The target was a bacterial D-arabinono-1,4-lactone oxidase C-terminal domain-containing protein, possibly just one domain of it: MPALIPALNRLAAAVGAGGRRVDRSYRVFCSPRLVRFTEMEYAVPRAHAVEAARAVKEIAERAAYAVSFPIEVRFVAADDALLSPAVGRDTCYIAVHVYRGRPWEPYFREVERLMDGFGGRPHWGKRHFQTAETLRPRYPEWDRFAAVRKRLDPEGRFTNDYVRRVLG

The starting binder was an antibody Fv: VH: EVQLQESGTELVKPGASVKISCKASGYSFRIYYMHWVKQRPEQGLEWIGYISPLKGNTKYNEKFKVKATLTADQSSSTAYMQLNSLTSEDSAVYFCKRSLASPSFADYWGQGTTLTVSS VL: DIELTQSPSSLSASLGGKVTITCKASQDIINEIGWYQHKPGKGPRLLIHYGFMLQPGIPSRFRGSGSGRDYSFSISNLEGGDIATYYCLQSLSSQTFGGGTKLEIK

Here is the predicted structure of the unmutated complex.
Amino acid sequence: MPALIPALNRLAAAVGAGGRRVDRSYRVFCSPRLVRFTEMEYAVPRAHAVEAARAVKEIAERAAYAVSFPIEVRFVAADDALLSPAVGRDTCYIAVHVYRGRPWEPYFREVERLMDGFGGRPHWGKRHFQTAETLRPRYPEWDRFAAVRKRLDPEGRFTNDYVRRVLG
Amino acid sequence: EVQLQESGTELVKPGASVKISCKASGYSFRIYYMHWVKQRPEQGLEWIGYISPLKGNTKYNEKFKVKATLTADQSSSTAYMQLNSLTSEDSAVYFCKRSLASPSFADYWGQGTTLTVSS
Amino acid sequence: DIELTQSPSSLSASLGGKVTITCKASQDIINEIGWYQHKPGKGPRLLIHYGFMLQPGIPSRFRGSGSGRDYSFSISNLEGGDIATYYCLQSLSSQTFGGGTKLEIK
């Protein structure tokens, strides 16, 4: 038990290693081709992985007469970083892509709304539409991070429009 | 195959309550929102509200907020709509329909439940 | 809250012809509009979502377009199987159906 892994293998084109890992950004930089696309990635509790991946596939099929890109699924162990997508829970990352120049917003908004139902945590370096208000309840250490941020940057010198949207 | 099977025709008295069911099969019930829609002759379709079986949260059309109560039972993959204080205005066909996200479009609908409130 | 005015309320057209149905929203709905086909004795069937995106298995002779408050739906090369009532639905917040358009083919 359970037969979750075989079902997920049918849905994913790329799978990260399971267990305790930290993904390295060098995988992005090591691509042999620079494929231009827009990406959204969400972290959900591992227990919801099959349900979430199947639902994303259904959304992609409805939206994707022009979007035919693999859905990526990978697993990581819980960590204790304050605002990590994997903080406090074993995690399944699900990523979706659209080639640049193609309509992407309806697809990504629908995926995000689905992920909200699982308490999903976005990859902050990729596209998402969340705000501080919607993110705060998803991170057990949010207030601790906010206190450190206020102590280290009391005048808000290290902020921009994106940081204000997601951190306040 | 995805199926939404509603309870059968209901005949009830004014002032009573009724509970209409929508049994889902062929998909993961708990991650899809279940919506309810009212159809009366000459008045078209009216959205009543939705429930998320996973989270238990609901949203209602203001017109139906007092009239309807939406619930879901994950163990039986069944959504319910209870209609209270029935009047002849509640005589209608009621559809359930699913969606993947709240602001989303339904891909599957139930067959409809005909409710008749005899005066 | 958001009203949809669907026009016309009924249409009569010939086999092989083309019809156009419109929906006007009371506010910008940013393409959060779907088009449904409803035949007697069956539940409605989603044809187009997000204003222009065709559902799997729906022929390309069904087409949606528009933006902002103004949306159109058309059926080309009409077939007898297209006899139905058609509805628009906004899903930006709550959900609102248009009044419906009954299509008959002579």
């Amino acid at each position: 038990m359970p037969a979750l892994i075989p079902a997920l293998n049918r849905l994913a084109a790329a799978v990260g290693a399971g267990g305790r890992r930290v993904d390295r950004s060098y995988r992005v930089f090591c691509s042999p081709r620079l494929v231009r696309f827009t990406e959204m990635e969400y972290a959900v509790p591992r227990a919801h992985a099959v349900e979430a991946a199947r639902a994303v596939k259904e959304i992609a099929e409805r939206a994707a007469y022009a979007v035919s890109f693999p859905i990526e699924v990978r697993f990581v162990a819980a960590d204790d970083a304050l605002l990590s997508p994997a903080v406090g829970r074993d995690t399944c990352y699900i990523a979706v892509h659209v080639y640049r120049g193609r309509p992407w917003e309806p697809y990504f908004r629908e995926v995000e709304r689905l992920m909200d139902g699982f308490g999903g945590r976005p990859h902050w370096g990729k596209r998402h539409f969340q705000t501080a208000e919607t993110l705060r309840p998803r991170y057990p250490e949010w207030d601790r991070f906010a206190a450190v941020r206020k102590r280290l940057d009391p005048e808000g010198r290290f902020t921009n429009d994106y940081v204000r949207r997601v951190l306040g | 195959e995805v199926q939404l099977q509603e309870s059968g025709t209901e005949l009830v008295k004014p002032g009573a309550s009724v509970k209409i069911s929508c049994k889902a099969s062929g998909y993961s019930f708990r991650i899809y929102y279940m919506h309810w829609v009212k159809q009366r002759p000459e008045q078209g379709l009216e959205w009543i509200g939705y429930i998320s079986p996973l989270k238990g949260n609901t949203k209602y059309n203001e017109k139906f907020k007092v009239k309807a109560t939406l619930t879901a039972d994950q163990s039986s993959s069944t959504a319910y709509m209870q209609l209270n204080s029935l009047t002849s205005e509640d005589s209608a066909v009621y559809f359930c329909k699913r969606s993947l996200a709240s602001p989303s479009f339904a891909d599957y609908w139930g067959q409809g439940t005909t409710l008749t409130v005899s005066s | 809250d958001i009203e949809l005015t669907q026009s016309p309320s009924s249409l009569s057209a010939s086999l092989g012809g083309k019809v156009t149905i419109t929906c006007k929203a009371s506010q910008d709905i940013i393409n959060e509009i779907g088009w449904y086909q409803h035949k007697p004795g069956k539940g409605p069937r989603l044809l187009i979502h997000y204003g222009f995106m065709l559902q799997p298995g729906i022929p390309s002779r069904f087409r949606g377009s528009g933006s902002g408050r103004d949306y159109s739906f058309s059926i080309s090369n009409l077939e007898g199987g297209d006899i139905a009532t058609y509805y628009c639905l906004q899903s930006l917040s709550s959900q609102t159906f248009g009044g419906g358009t009954k299509l008959e083919i002579k």

The site was mostly helical, with E51 to R62 on one side and E105 to F118 on the other, bordered by loop residues such as H48, A63 and Y65. Charged side chains lay among small hydrophobic patches. Binder residues are marked VH or VL and numbered sequentially along each chain; unmarked residues are the target's. All structures and binding outcomes here were computed, not measured. Each round was built on the best design so far, the reference, and compared with it.

Upon mutations VH L54T, K55S and L100H with VL Q55E in round 1, the complex was predicted to form far less readily. No reliable pose emerged. VH L54 had rested on F118, VH K55 on G117, and VH L100 on A55, E58 and I59, while VL Q55 only grazed R62. Polar replacements for both leucines probably cost hydrophobic packing.

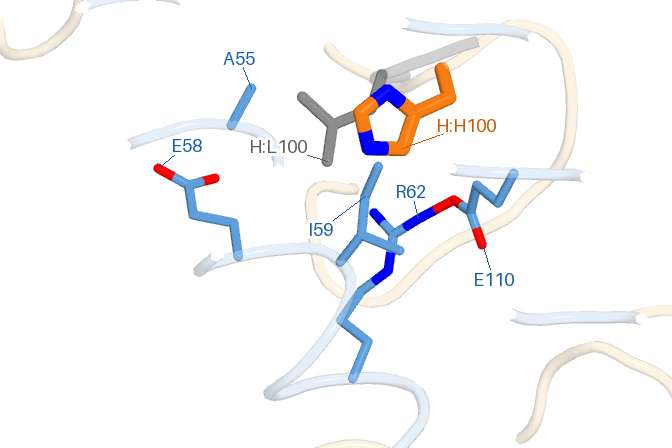
VH L100H near target A55, E58 and I59, with the old side chain gray, the new one orange and target residues blue. Dashes in these pictures mark polar contacts in a single prediction; only those that persist from model to model count as bonds in the text.

Predicted binding after VH L100T and A101S in round 2 deteriorated sharply, leaving the pose uncertain. Threonine is shorter and more polar than leucine and may have covered A55 and I59 poorly, although the serine also altered a residue lying against R113.

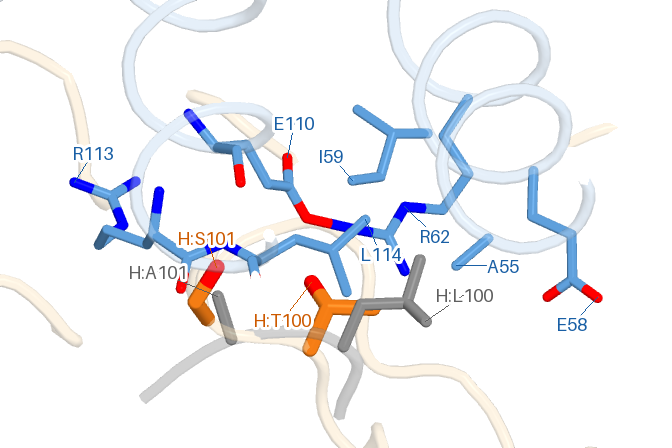
VH L100T and A101S near target A55, I59 and R113.

Round 3's form, with VH S28T, R30Y and P103S plus VL Y50S, performed far worse than the reference in the prediction. It could not be placed with confidence. VH S28 had hydrogen-bonded to E51, and VH R30 had paired with that glutamate and bonded to H48. Tyrosine cannot supply the charge, and the new serines may have weakened the packing of VH P103 on R113 and VL Y50 on P106.

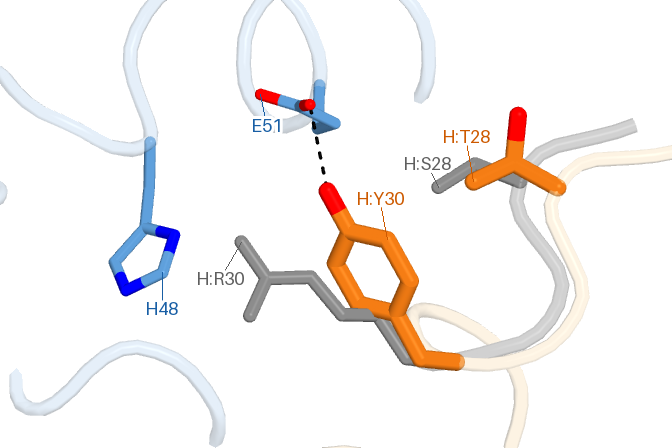
VH R30Y and S28T beside target H48 and E51.

Computationally, the binder carrying VH R30G and D107N in round 4 bound very unfavorably compared with the reference. Its pose was unresolved. Both mutations removed a salt-bridging charge, VH R30's to E51 and VH D107's to R62, which apparently outweighed any relief from taking the aspartate's charge away from nearby E58.

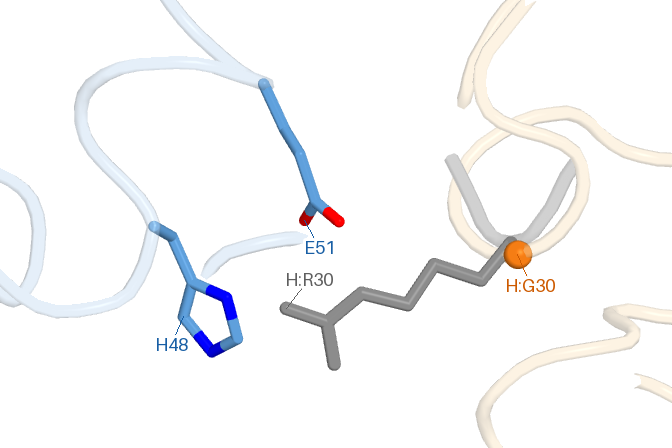
VH R30G beside target H48 and E51.

Next to the reference, the round 5 variant, VH L54Y with S104L, was predicted to bind much worse. The leucine had sat against F118, and the serine had only brushed R62 and E110. Both replacements were larger, so crowding is plausible, but there was no dependable pose in which to check.

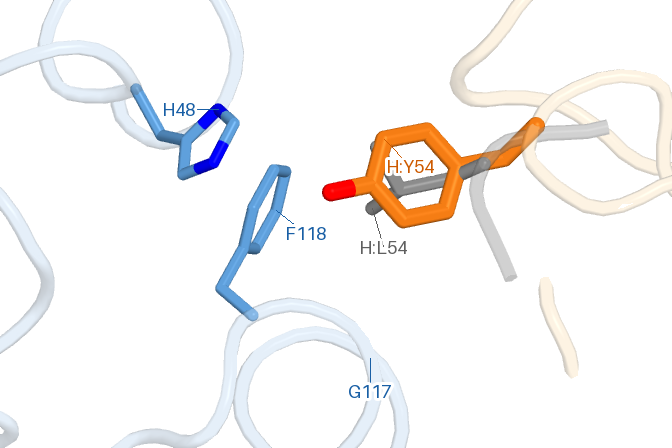
VH L54Y near target H48, G117 and F118.

With VH Y32K and VL E32Q, H49Y and P56M in round 6, the modelled complex formed far less readily. No convincing arrangement was found. The mutations gave up VL E32's salt bridge to R113, replaced the tyrosine bonded to E58, and changed both VL residues that packed on R62. Any of these could have mattered.

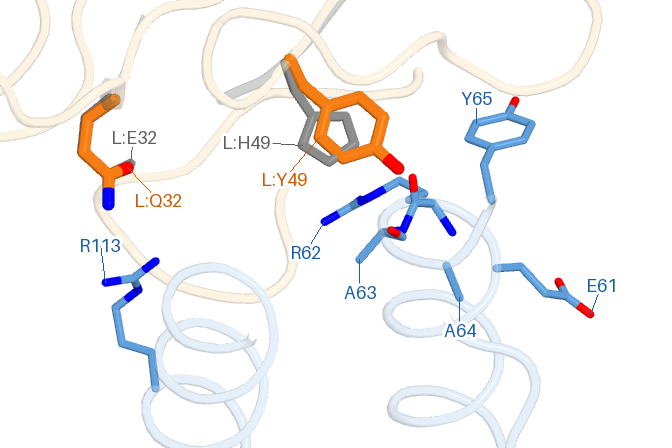
VL E32Q and H49Y with target R62, A63 and R113.

Computed binding after VH S28M, I31T and F105L with VL M53V in round 7 improved greatly. Where the phenylalanine had scarcely reached R62, VH L105 packed on R62, A63 and E110 and made backbone hydrogen bonds with R62 and E110. The smaller, more flexible leucine perhaps let CDR-H3 settle between the helices. VH M28 traded the serine's hydrogen bond for packing on V50, E51 and R54, and VL V53 lay on Y65 and P106 instead of A63. VH T31 kept only glancing contact where isoleucine had packed on E51 and F118.

Elsewhere, VH L54 gained H48 and VH L100 gained E110, while VH R98 came close to the like charge of R62. VH K55 lost its packing on G117, VH A101 its packing on R113, and VH P103 its backbone bond to R113. No single mutation could be credited, and all four were carried into the new reference.

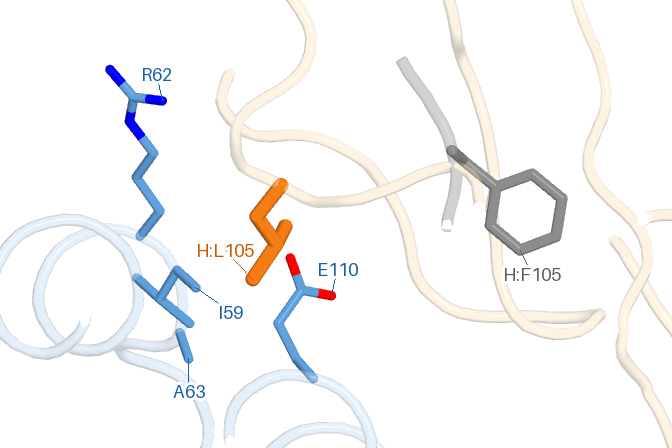
VH F105L among target I59, R62, A63 and E110.

In round 8, the form with VH R30Y, Y32D and R98L plus VL Y50F was expected to perform far worse than the reference. It had no well-defined pose. The arginines' salt bridges to E51 and E58 were removed, and an aspartate now stood where tyrosine had bonded to E58, probably repelling it. Phenylalanine also lacked the hydroxyl with which VL Y50 could bond to E105 and R109.

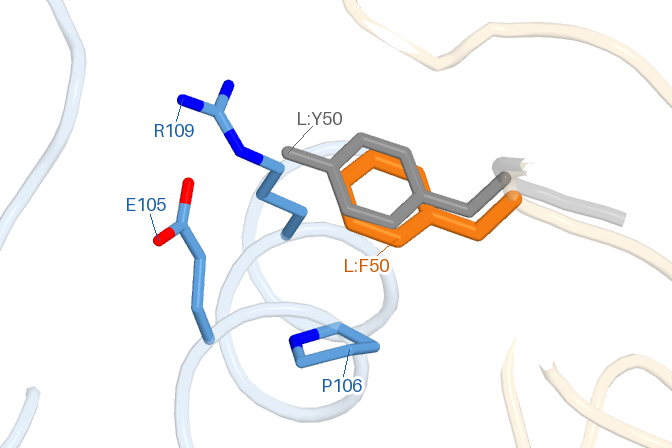
VL Y50F beside target E105, P106 and R109.

Round 9's binder, carrying VH T31S and L105Y with VL Y50E and F52L, compared very unfavorably with the reference in the calculation. Its placement was uncertain. VH T31 had made little contact, but tyrosine put a ring back at the well-packed VH 105, and both VL aromatics lying on P106 were lost. Proline stacks well against aromatic rings, so that loss may have counted.

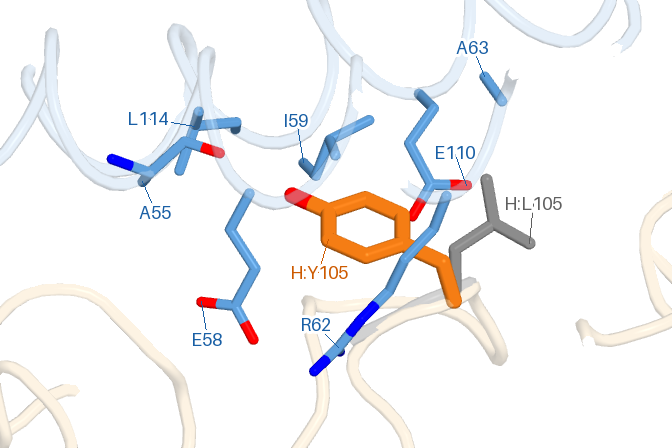
VH L105Y among target I59, R62, A63 and E110.

The VH S52R and T58I variant of round 10 was predicted to bind far worse than the reference. Neither original residue had touched the target consistently and no trustworthy pose emerged, so the contacts did not explain the result.

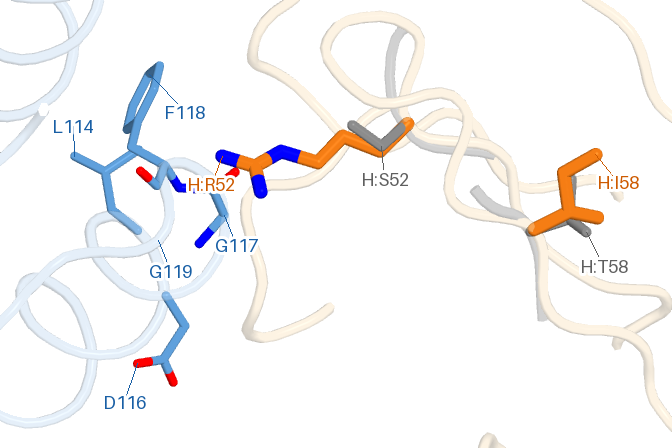
VH S52R and T58I near target D116, G117 and F118.

Upon VH Y32F and Y33D with VL Y50E and F52M in round 11, the complex was computed to form much less readily. Again the pose was indeterminate. VH F32 could not keep the hydrogen bond to E58, VH D33 replaced a ring that skimmed G117, and the VL aromatics on P106 were gone. VL E50 may also have been repelled by E105.

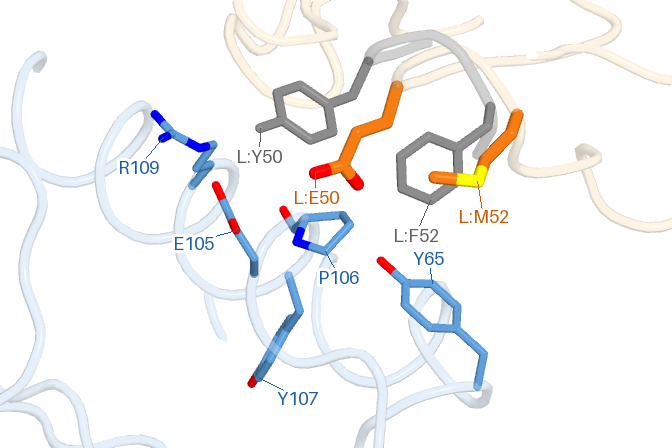
VL Y50E and F52M near target E105, P106 and R109.

Modelled binding after VH T31I and S52R in round 12 deteriorated steeply. Yet the restored isoleucine packed on E51, A55 and F118, where threonine had been marginal, and the arginine lay on G117 and bonded to its backbone, which serine had not. These added contacts did not explain the loss, though arginine at VH 52 had also been part of round 10.

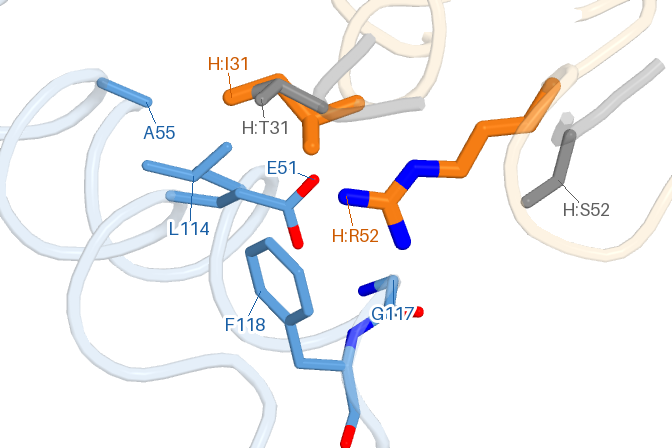
VH T31I and S52R with target E51, A55, G117 and F118.

Against the target, round 13's form, VH S52N with VL L92Y, was predicted to perform better than the reference. VH N52 hydrogen-bonded to the backbone of G117, and VL Y50 gained packing on E105. Glycine leaves its backbone accessible, and asparagine may have suited it by offering the same kind of bond as arginine without the bulk or charge. VL 92 made no lasting contact as either residue, though an indirect contribution could not be excluded. Both mutations entered the reference.

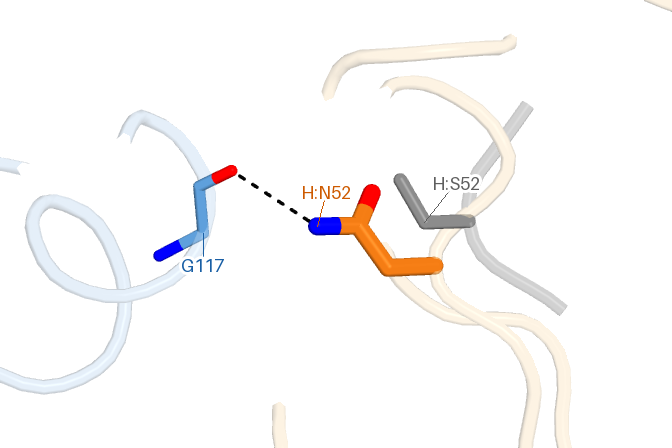
VH S52N beside target G117.

Computationally, the binder carrying VH M28R, R30H and L105Y with VL F52P in round 14 bound far less favorably than the reference. No pose was well supported. VH M28 and R30 had both packed on E51, and an arginine at VH 28 was evidently no rescue for the set. Tyrosine may again have crowded the VH 105 site, while proline removed a ring from P106.

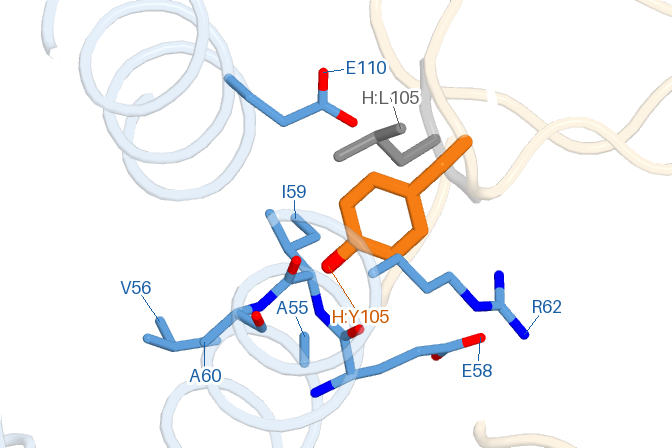
VH L105Y near target I59, R62 and E110.

Next to the reference, round 15's variant with VH M28S, K55N, L100T and L105A was expected to bind much worse. Its pose remained in doubt. VH K55 was by then peripheral, but the other mutations shortened hydrophobic side chains: VH M28 on E51, VH L100, now on E110, R113 and L114, and VH L105 on R62, A63 and E110. Lost packing was the likely cost.

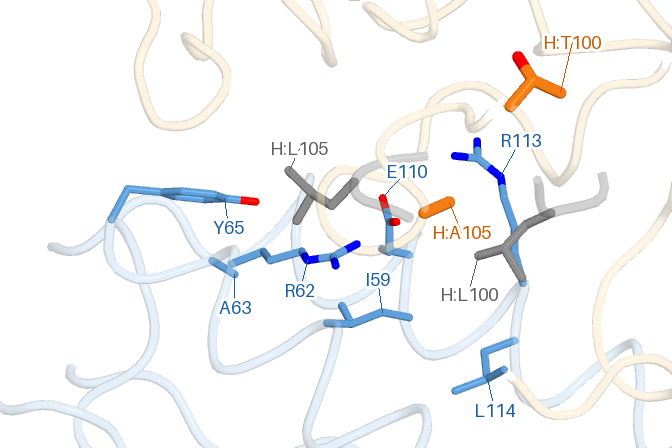
VH L105A and L100T with target R62, A63, E110, R113 and L114.

With VH L100T and A106F in round 16, the predicted complex formed far less readily. It lacked a credible pose. Threonine again shortened the leucine lying on L114, and phenylalanine may have been too large where alanine had just skirted E58, R62 and E110.

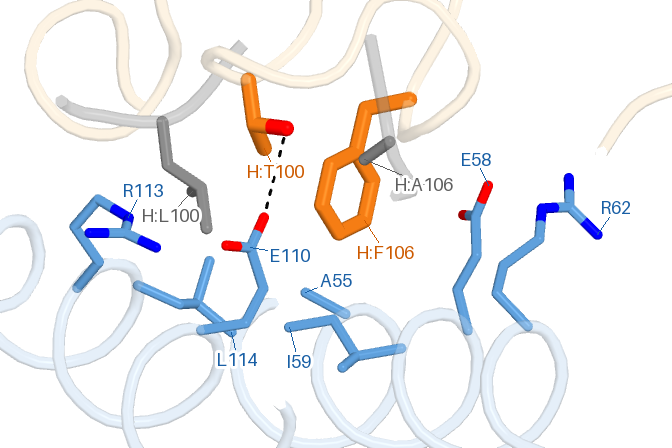
VH A106F and L100T near target E58, R62, E110 and L114.

Predicted binding after VH K55N and A101S in round 17 deteriorated. VH N55, like the lysine, only brushed G117. Unlike the uninvolved alanine, VH S101 bonded to E110 and its backbone and packed on R113 and L114. But the pose shifted: VH L100 gained E58 and VL Y50 and V53 reached A64, while VH Y33 left G117 and VH R98 lost its salt bridge to E58, along with its proximity to R62. The new contacts apparently did not repay those losses.

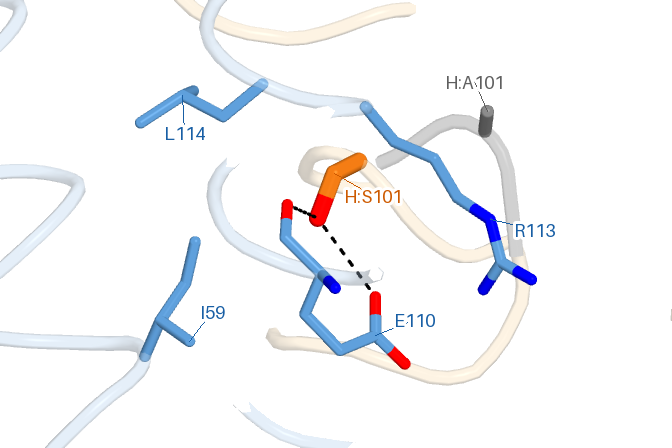
VH A101S among target I59, E110, R113 and L114.

The best design was that of round 13, carrying VH S28M, I31T, S52N and F105L with VL M53V and L92Y. It had a confidently modelled interface and was predicted to bind far better than the start.

Its sequences were: VH: EVQLQESGTELVKPGASVKISCKASGYMFRTYYMHWVKQRPEQGLEWIGYINPLKGNTKYNEKFKVKATLTADQSSSTAYMQLNSLTSEDSAVYFCKRSLASPSLADYWGQGTTLTVSS VL: DIELTQSPSSLSASLGGKVTITCKASQDIINEIGWYQHKPGKGPRLLIHYGFVLQPGIPSRFRGSGSGRDYSFSISNLEGGDIATYYCLQSYSSQTFGGGTKLEIK

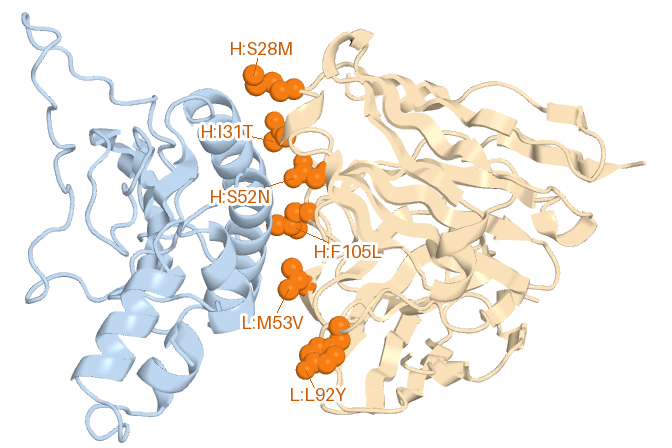
The whole final complex, with the target pale blue, the binder pale orange and side chains differing from the start as orange spheres.

Because mutations always came in groups, the preferences at single positions remain inferences. For this target, the predictions favored leucines at VH 100 and 105, covering L114, A63 and the aliphatic parts of R62, E110 and R113, with further hydrophobic packing from VH M28 on E51, VH L54 on H48 and F118, and VL V53 on Y65. Around these they favored complementary charges: VH R30 for E51, VH R98 for E58 and VL E32 for R113. They also favored tyrosines at VH 32 and VL 50 to bond with E58 and E105, an aromatic VL F52 against P106, and a compact polar VH N52 at the G117 backbone. What they disfavored were designs that removed those charges or rings, shortened the leucines or made them polar, or placed an aromatic at VH 105 or an arginine at VH 52.